Student: The target is the biotin attachment protein from Dictyoglomus: MVKNIVMPKVSDVMENGTVTTWLKKEGEKIQKGEPLLEIEVEKAIMEIESEYDGYLRKILVKEGETVPVGTVLAYVTDTLDEEIPE

The starting nanobody, numbered sequentially, is: DVQLVESGGGLVQAGGSLRVSCAASGRTSSLSLMGWFRQAPGKEREFVAAIILVFGITYYADSVKGRFTISRDSAKNTVYLQMNSLKPEDTAVYYCAAAPRVSLRRYRDTSAYDYWGQGTQVTVSS

Folding the sequences together gives this model.
């Protein structure tokens, strides 16, 4: 099953965030609660943890890109052989 | 690098108030999180309060909630801990801590902080 990692809303007034660092690579196994990426919001660097167990299959938003809250940042699947969009 | 210097500790009667300060210097523009921890004799360093600098969002340990207030003076890169209704159990060395990133899950853990002050003693007498 494909699960989406989305740009989280980390403050009430947040509209956009910037991906600064991916802490995991495509194909890497991840666990719920594990640090997955860092984002910048209003000059604060926020560490974002995975909500899922699985494999980080595809990164859609690269380091340095600014996107709205709710934008899909990456795909996670239970296994490496699952089909993913695009 | 970042240096943190605490001040304002001292002796105070139970029920009294005290304000401790933490002045940050050096590469302070990179800091996202500052907080206070404390350590009583024979105990481990425990979380007291934290503030996300740019947002002003605050967090407190349950044992101090409603009695302590963390705040900041962004013009001076200084964070304060106002301690009211002090109890003998609040006696400890209070440490200022800072980090370049915010961990929403680990901000209560010492491992989430990169920089530490030398501490200031707070003693609450009966």
């Amino acid at each position: 099953m494909v699960k989406n990692i989305v740009m989280p809303k980390v403050s009430d007034v947040m509209e956009n965030g910037t991906v600064t660092t991916w802490l995991k690579k495509e194909g890497e196994k991840i666990q719920k609660g594990e640090p997955l990426l860092e984002i910048e919001v209003e000059k604060a660097i926020m560490e974002i943890e995975s909500e899922y167990d699985g494999y980080l299959r595809k990164i859609l938003v690269k380091e340095g890109e600014t996107v709205p809250v709710g934008t899909v940042l990456a795909y996670v699947t239970d296994t490496l052989d699952e089909e993913i969009p695009e | 690098d970042v240096q943190l210097v605490e001040s304002g500790g001292g002796l105070v009667q139970a029920g009294g108030s005290l304000r401790v300060s933490c002045a940050a210097s050096g590469r302070t523009s990179s800091l996202s999180l500052m907080g206070w921890f404390r350590q009583a004799p024979g105990k481990e360093r425990e979380f007291v309060a934290a503030i996300i600098l740019v947002f002003g969002i605050t967090y407190y340990a349950d044992s101090v909630k409603g009695r302590f207030t963390i705040s900041r003076d962004s013009a001076k890169n200084t964070v304060y801990l106002q301690m009211n209704s002090l109890k003998p159990e609040d006696t400890a060395v209070y440490y200022c801590a800072a980090a370049p990133r915010v961990s929403l899950r680990r901000y209560r853990d010492t491992s989430a902080y990169d920089y530490w002050g030398q501490g200031t003693q707070v003693t609450v007498s009966s």

All structures and binding outcomes here are computer predictions, not measurements.

Would you expect R101Y+S103H to help engagement? In the binder's CDR3, Arg101 forms a salt bridge with target Glu38 and rests against Ile45, while Ser103 grazes Glu47 and Glu49.

Tutor: No, it should hinder engagement, and no reliable pose emerges. Losing a positive charge and adding two rings beside acidic residues could each contribute.

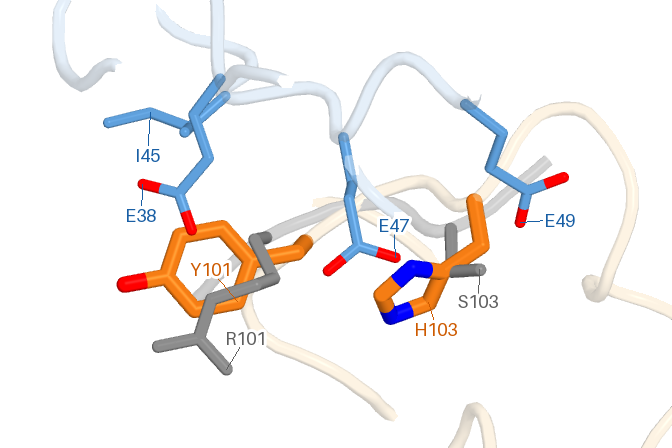
R101Y+S103H near target Glu38, Ile45, Glu47 and Glu49, with old side chains gray, new ones orange and target residues blue. Only one of the repeated predictions is pictured each time, with dashes for its possible hydrogen bonds; a bond that most other predictions lack is treated as absent in the text.

Student: What's R101H+R105L likely to do? Besides Arg101, it replaces CDR3's Arg105, which lies against target Glu49 in a salt bridge.

Tutor: Likely diminish binding, with the pose again uncertain. Giving up two salt bridges together may cost too much.

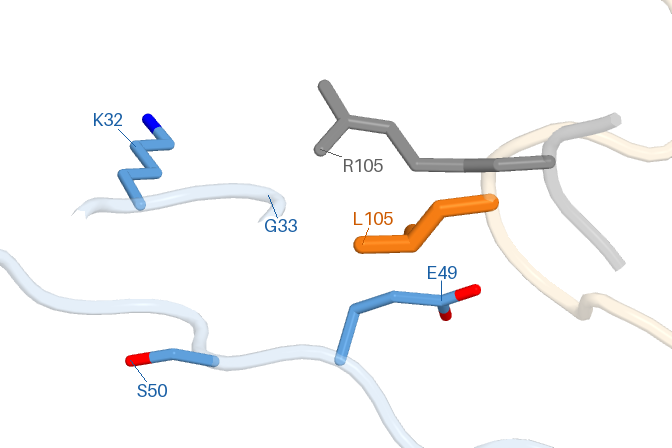
R105L near target Lys32, Gly33, Glu49 and Ser50.

Student: Does R105K, changing only that partner of Glu49, impair binding?

Tutor: No, predicted binding is left intact. Lysine still touches Glu49 without the salt bridge, suggesting that bridge is dispensable.

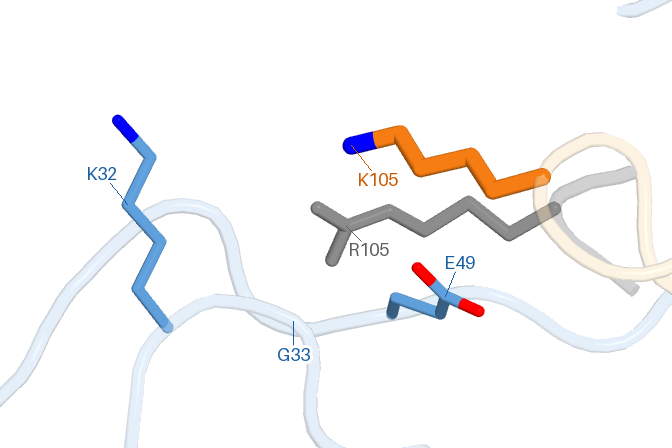
R105K near target Lys32, Gly33 and Glu49.

Student: Would removing that side chain with R105G help?

Tutor: No, modelled engagement seems unaffected. Glycine hydrogen-bonds to target Glu49 through its backbone, which may be all this position needs. The start remains the working design.

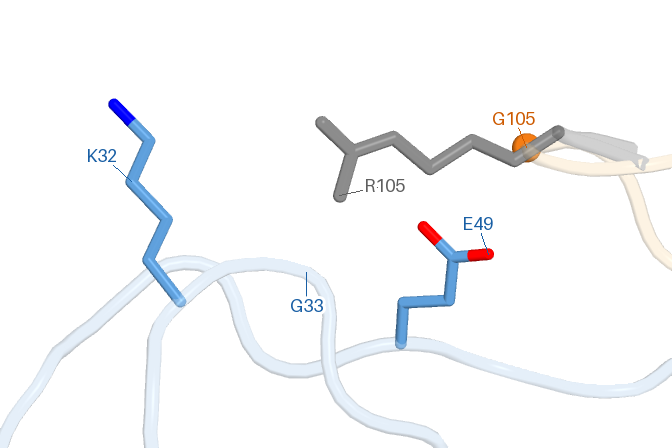
R105G near target Lys32, Gly33 and Glu49.

Student: What's V54P+F55N+R101M+R105N likely to do? Along with those two arginines, it changes CDR2, where Val54 touches target Ala44 and Phe55 lies against Ser11, Val41 and Glu42.

Tutor: Likely enhance binding, so this becomes the working design. Pro54 keeps the Ala44 contact, Asn55 hydrogen-bonds to Val41's backbone and touches Glu42, Met101 rests on Glu47, and Asn105 hydrogen-bonds with Glu49.

Elsewhere, binder Ile52 gains target Met46, Leu104 gains Pro8, and Tyr59 bonds to Val10's backbone. Binder Ser32 and Val102 lose their hydrogen bonds to Ile45, and Arg106 its bridge to Glu47. The binder seems to settle differently, and no single mutation can take the credit.

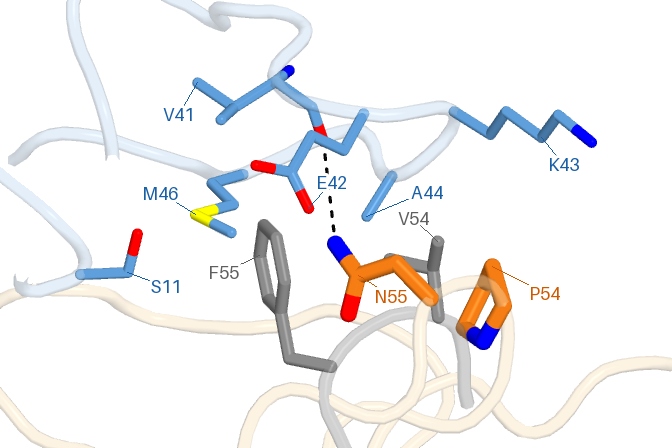
F55N and V54P near target Ser11, Val41, Glu42, Lys43, Ala44 and Met46.

Student: Does L104W impair binding? CDR3's Leu104 sits against target Pro8, Val10 and Ile48, and pairs backbone to backbone with Glu47.

Tutor: No, it improves predicted binding and joins the working design. Tryptophan keeps those contacts and adds Met46, its broad ring probably covering this hydrophobic patch more fully.

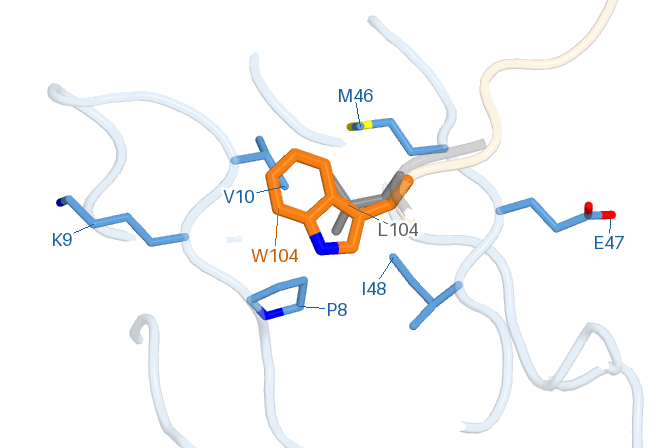
L104W near target Pro8, Lys9, Val10, Met46, Glu47 and Ile48.

Student: Would I57V+Y59K+M101D+V102A help? In CDR2, Ile57 touches target Ser11 and Tyr59 bonds to Val10's backbone. Met101 rests on Glu47, while Val102 touches Met46 and pairs with Glu47's backbone.

Tutor: No, it should greatly hinder engagement, leaving no dependable pose. Trimming hydrophobic side chains and removing tyrosine's hydroxyl could both matter, but the effects can't be separated.

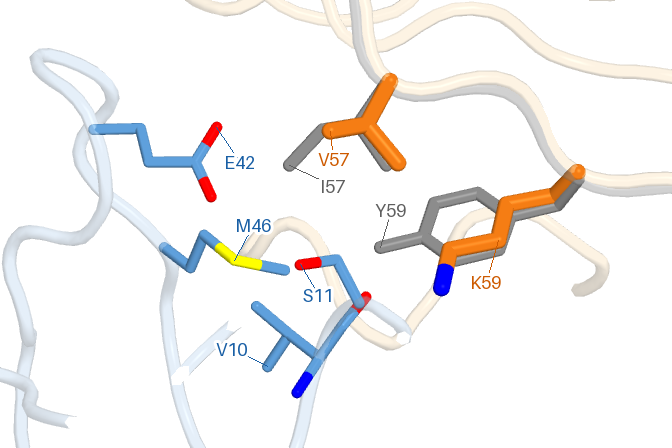
I57V and Y59K, overlaid on the earlier pose, near target Val10, Ser11, Glu42 and Met46.

Student: What's N55L likely to do? Asn55 hydrogen-bonds to target Val41's backbone and touches Glu42.

Tutor: Likely diminish binding sharply, with no trustworthy pose. Leucine is similar in size but has no polar group, which suggests this arrangement depends on the amide's hydrogen bond.

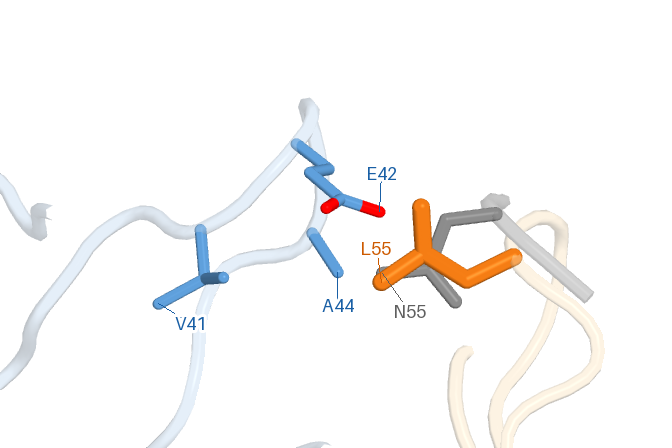
N55L near target Val41, Glu42 and Ala44.

Student: Does M101D alone, replacing the methionine on target Glu47, impair binding?

Tutor: No, computed binding stays about level. Asp101 makes no lasting contact, and binder Ser103 and Asn105 each lose a hydrogen bond to Glu49. Position 101 now looks tolerant, so this mutation alone probably doesn't explain the earlier collapse. We keep methionine.

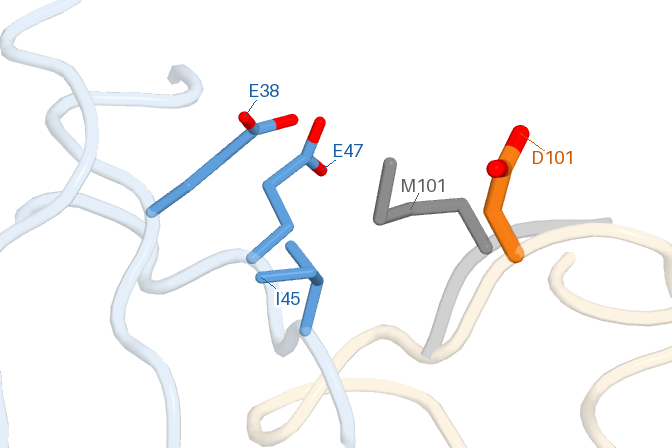
M101D near target Glu38, Ile45 and Glu47.

Student: Would S32N+N105L help? CDR1's Ser32 now has no stable contact, while Asn105 touches and hydrogen-bonds with target Glu49.

Tutor: No, predicted engagement seems unaffected, and neither is kept. Asn32 stays out of steady contact. Leu105 loses the bond to Glu49's backbone but retains packing and its own backbone's bond, which apparently suffice.

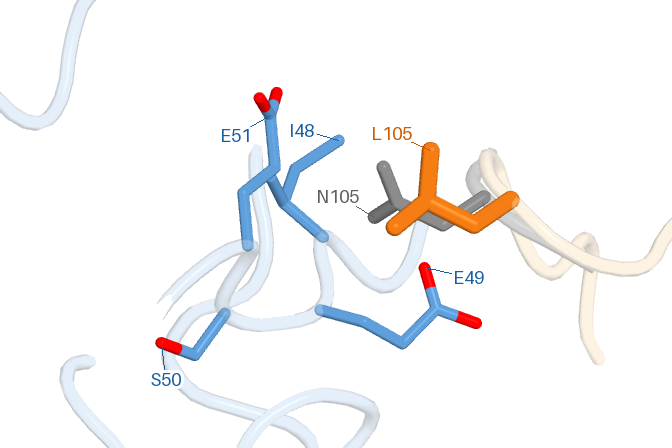
N105L near target Ile48, Glu49, Ser50 and Glu51.

Student: What's P54V+W104L likely to do? Pro54 touches target Ala44, and Trp104 spans Pro8, Val10, Met46 and Ile48.

Tutor: Likely diminish binding. Val54 adds target Lys43 and Asn55 gains a bond to Glu42's backbone, but Leu104 misses Met46. Since tryptophan helped alone, losing it is the probable cause.

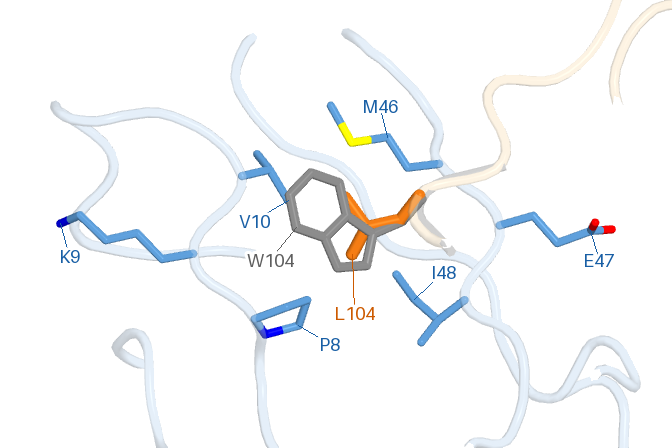
W104L near target Pro8, Lys9, Val10, Met46, Glu47 and Ile48.

Student: Does W104L+N105S impair binding? It changes that tryptophan and the asparagine bonded to target Glu49.

Tutor: Yes, modelled binding is impaired. Ser105 still touches and hydrogen-bonds to Glu49, so suspicion again falls on leucine's lost Met46 contact.

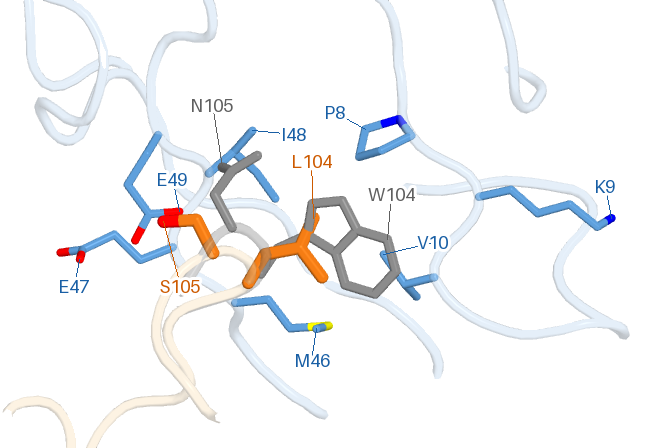
W104L+N105S near target Pro8, Lys9, Val10, Met46, Glu47, Ile48 and Glu49.

Student: Would N55F help, putting the original phenylalanine where asparagine bonds to target Val41?

Tutor: No, it should severely hinder engagement, and the pose becomes unreliable. Phenylalanine was accommodated at the start, but the resettled interface seems to need a hydrogen bond that its ring can't supply.

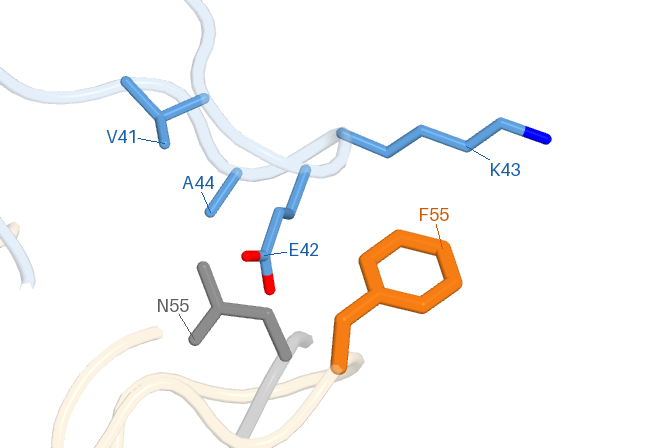
N55F near target Val41, Glu42, Lys43 and Ala44.

Student: What's S103N+R106K likely to do? In CDR3, Ser103 hydrogen-bonds to target Glu49, and Arg106 now forms a salt bridge with it.

Tutor: Likely enhance binding, and both enter the working design. Asn103 bonds to Glu47 as well as Glu49, while Lys106 keeps the bridge. Both also nestle against Glu49, though binder Asn105's backbone loses its bond there. A longer hydrogen-bond donor and a flexible positive charge plausibly suit these glutamates, but their shares are unknown.

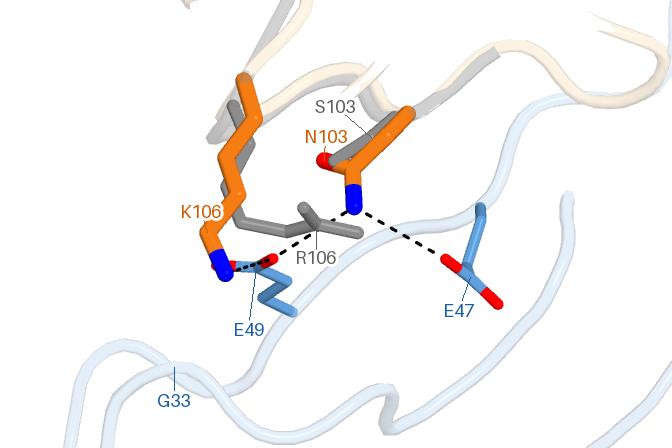
S103N+R106K near target Gly33, Glu47 and Glu49.

Student: Does N55F+M101R+N105R+K106R impair binding? It restores starting residues where Asn55 meets target Val41, Met101 meets Glu47, and Asn105 and Lys106 meet Glu49.

Tutor: Yes, predicted binding is badly impaired, with no credible pose. N55F was very damaging alone and could explain this, so we learn little about the arginines.

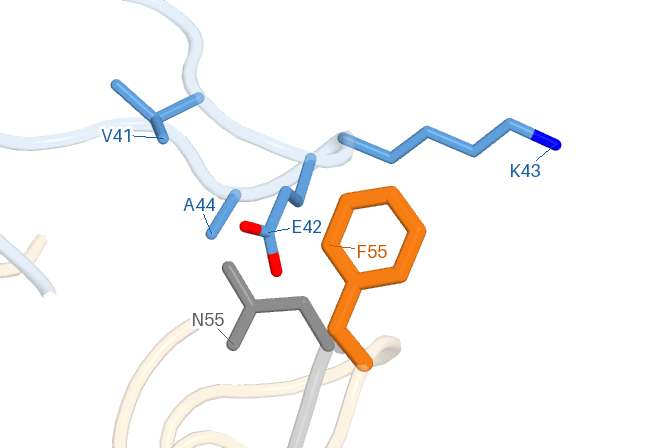
N55F near target Val41, Glu42, Lys43 and Ala44.

Student: Would N55F+N103D help? These asparagines bond to target Val41 and to Glu47 and Glu49, respectively.

Tutor: No, it should strongly hinder engagement, and no firm pose appears. Aspartate might repel the glutamates, but N55F masks any such effect.

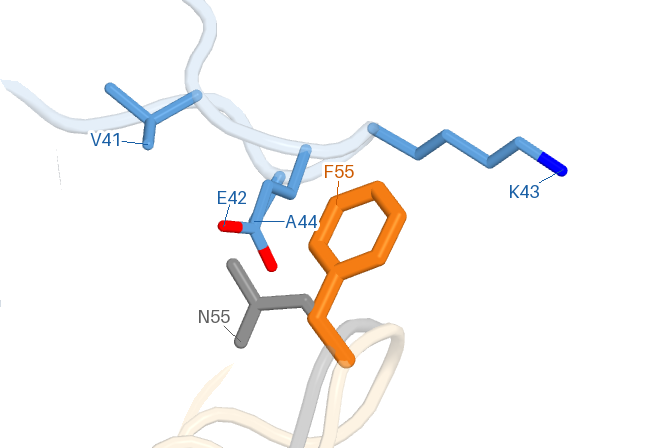
N55F, overlaid on the earlier pose, near target Val41, Glu42, Lys43 and Ala44.

Student: What's K106I likely to do? Lys106 lies along target Glu49 in a salt bridge.

Tutor: Likely diminish binding greatly. Isoleucine only brushes Glu49 and can't pair with its charge, so this salt bridge appears important, unlike the one Arg105 made.

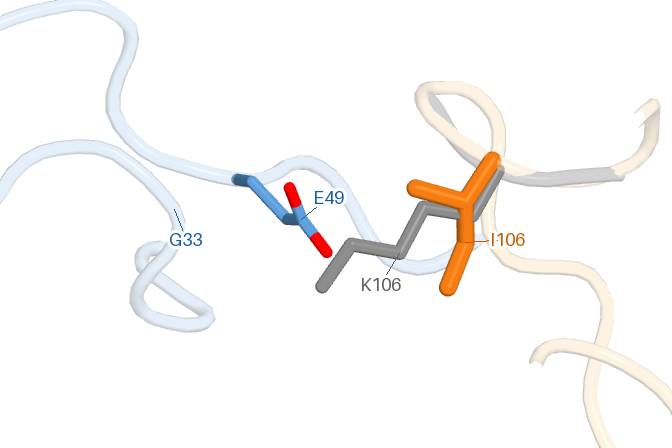
K106I near target Gly33 and Glu49.

Student: Does V102I+K106S impair binding? It changes that lysine and Val102, which touches target Met46 and pairs with Glu47's backbone.

Tutor: Yes, computed binding is impaired. Ile102 preserves valine's contacts, while Ser106 hardly reaches Glu49, again implicating the lost bridge. The contacts don't explain why the drop is smaller than with K106I.

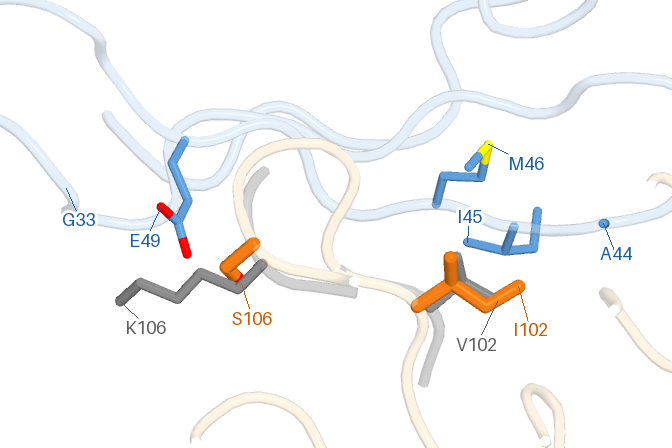
V102I+K106S near target Gly33, Ala44, Ile45, Met46 and Glu49.

Student: Would P54D+V102T+N105E+K106R help? Pro54 touches target Ala44, Val102 meets Met46 and Glu47, and Asn105 and Lys106 contact Glu49.

Tutor: No, it should hinder engagement considerably, leaving the pose unresolved. Two extra acids facing an acidic surface, and a more polar neighbor for Met46, are plausible causes, though none is isolated.

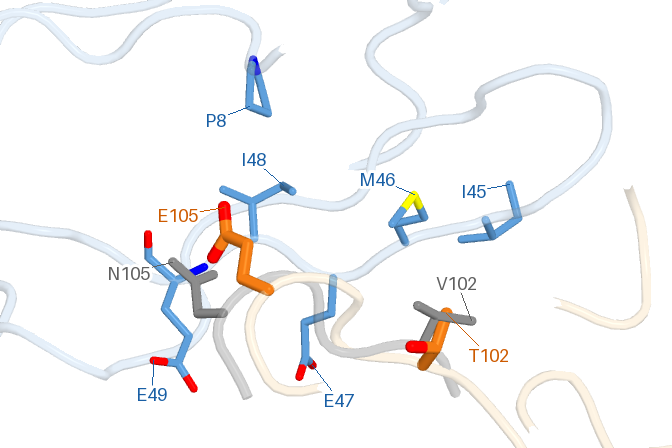
V102T and N105E, overlaid on the earlier pose, near target Pro8, Ile45, Met46, Glu47, Ile48 and Glu49.

Student: Which design is best overall?

Tutor: The working design carrying V54P+F55N+R101M+S103N+L104W+R105N+R106K. It has a confidently modelled interface and is predicted to bind far better than the start: DVQLVESGGGLVQAGGSLRVSCAASGRTSSLSLMGWFRQAPGKEREFVAAIILPNGITYYADSVKGRFTISRDSAKNTVYLQMNSLKPEDTAVYYCAAAPMVNWNKYRDTSAYDYWGQGTQVTVSS

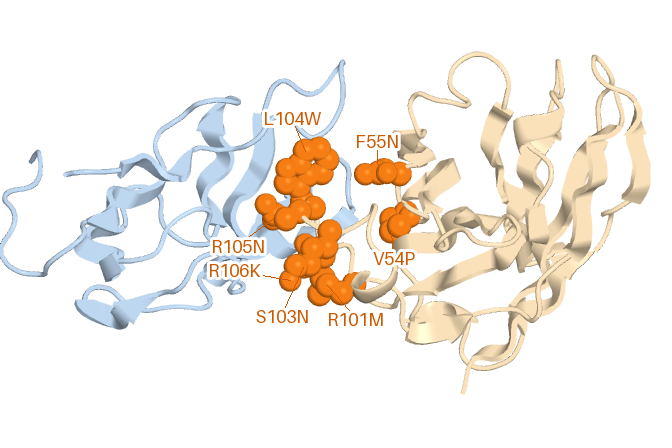
The whole final complex, with the target pale blue, the binder pale orange and side chains that differ from the start as orange spheres.

Student: So what does this target want from a binder?

Tutor: The predictions favor a CDR3 that pairs with the target strand at Glu47, through the backbones of binder residues 102 and 104. They favor tryptophan at 104 to cover target Pro8, Val10, Met46 and Ile48, asparagine at 55 to bond with Val41's backbone, and a positive charge at 106 for Glu49. Asn103, bonding to both glutamates, is favored together with Lys106.

Binder Pro54, Ile57, Tyr59 and Val102 supply supporting contacts, though none is tested alone. Position 105 accepts varied side chains, and 101 appears tolerant in the resettled interface.

The predictions argue against hydrophobic replacements for Asn55, shrinking Trp104 to leucine and removing the charge at 106. Less certainly, they also discourage adding several acids opposite the target's glutamates.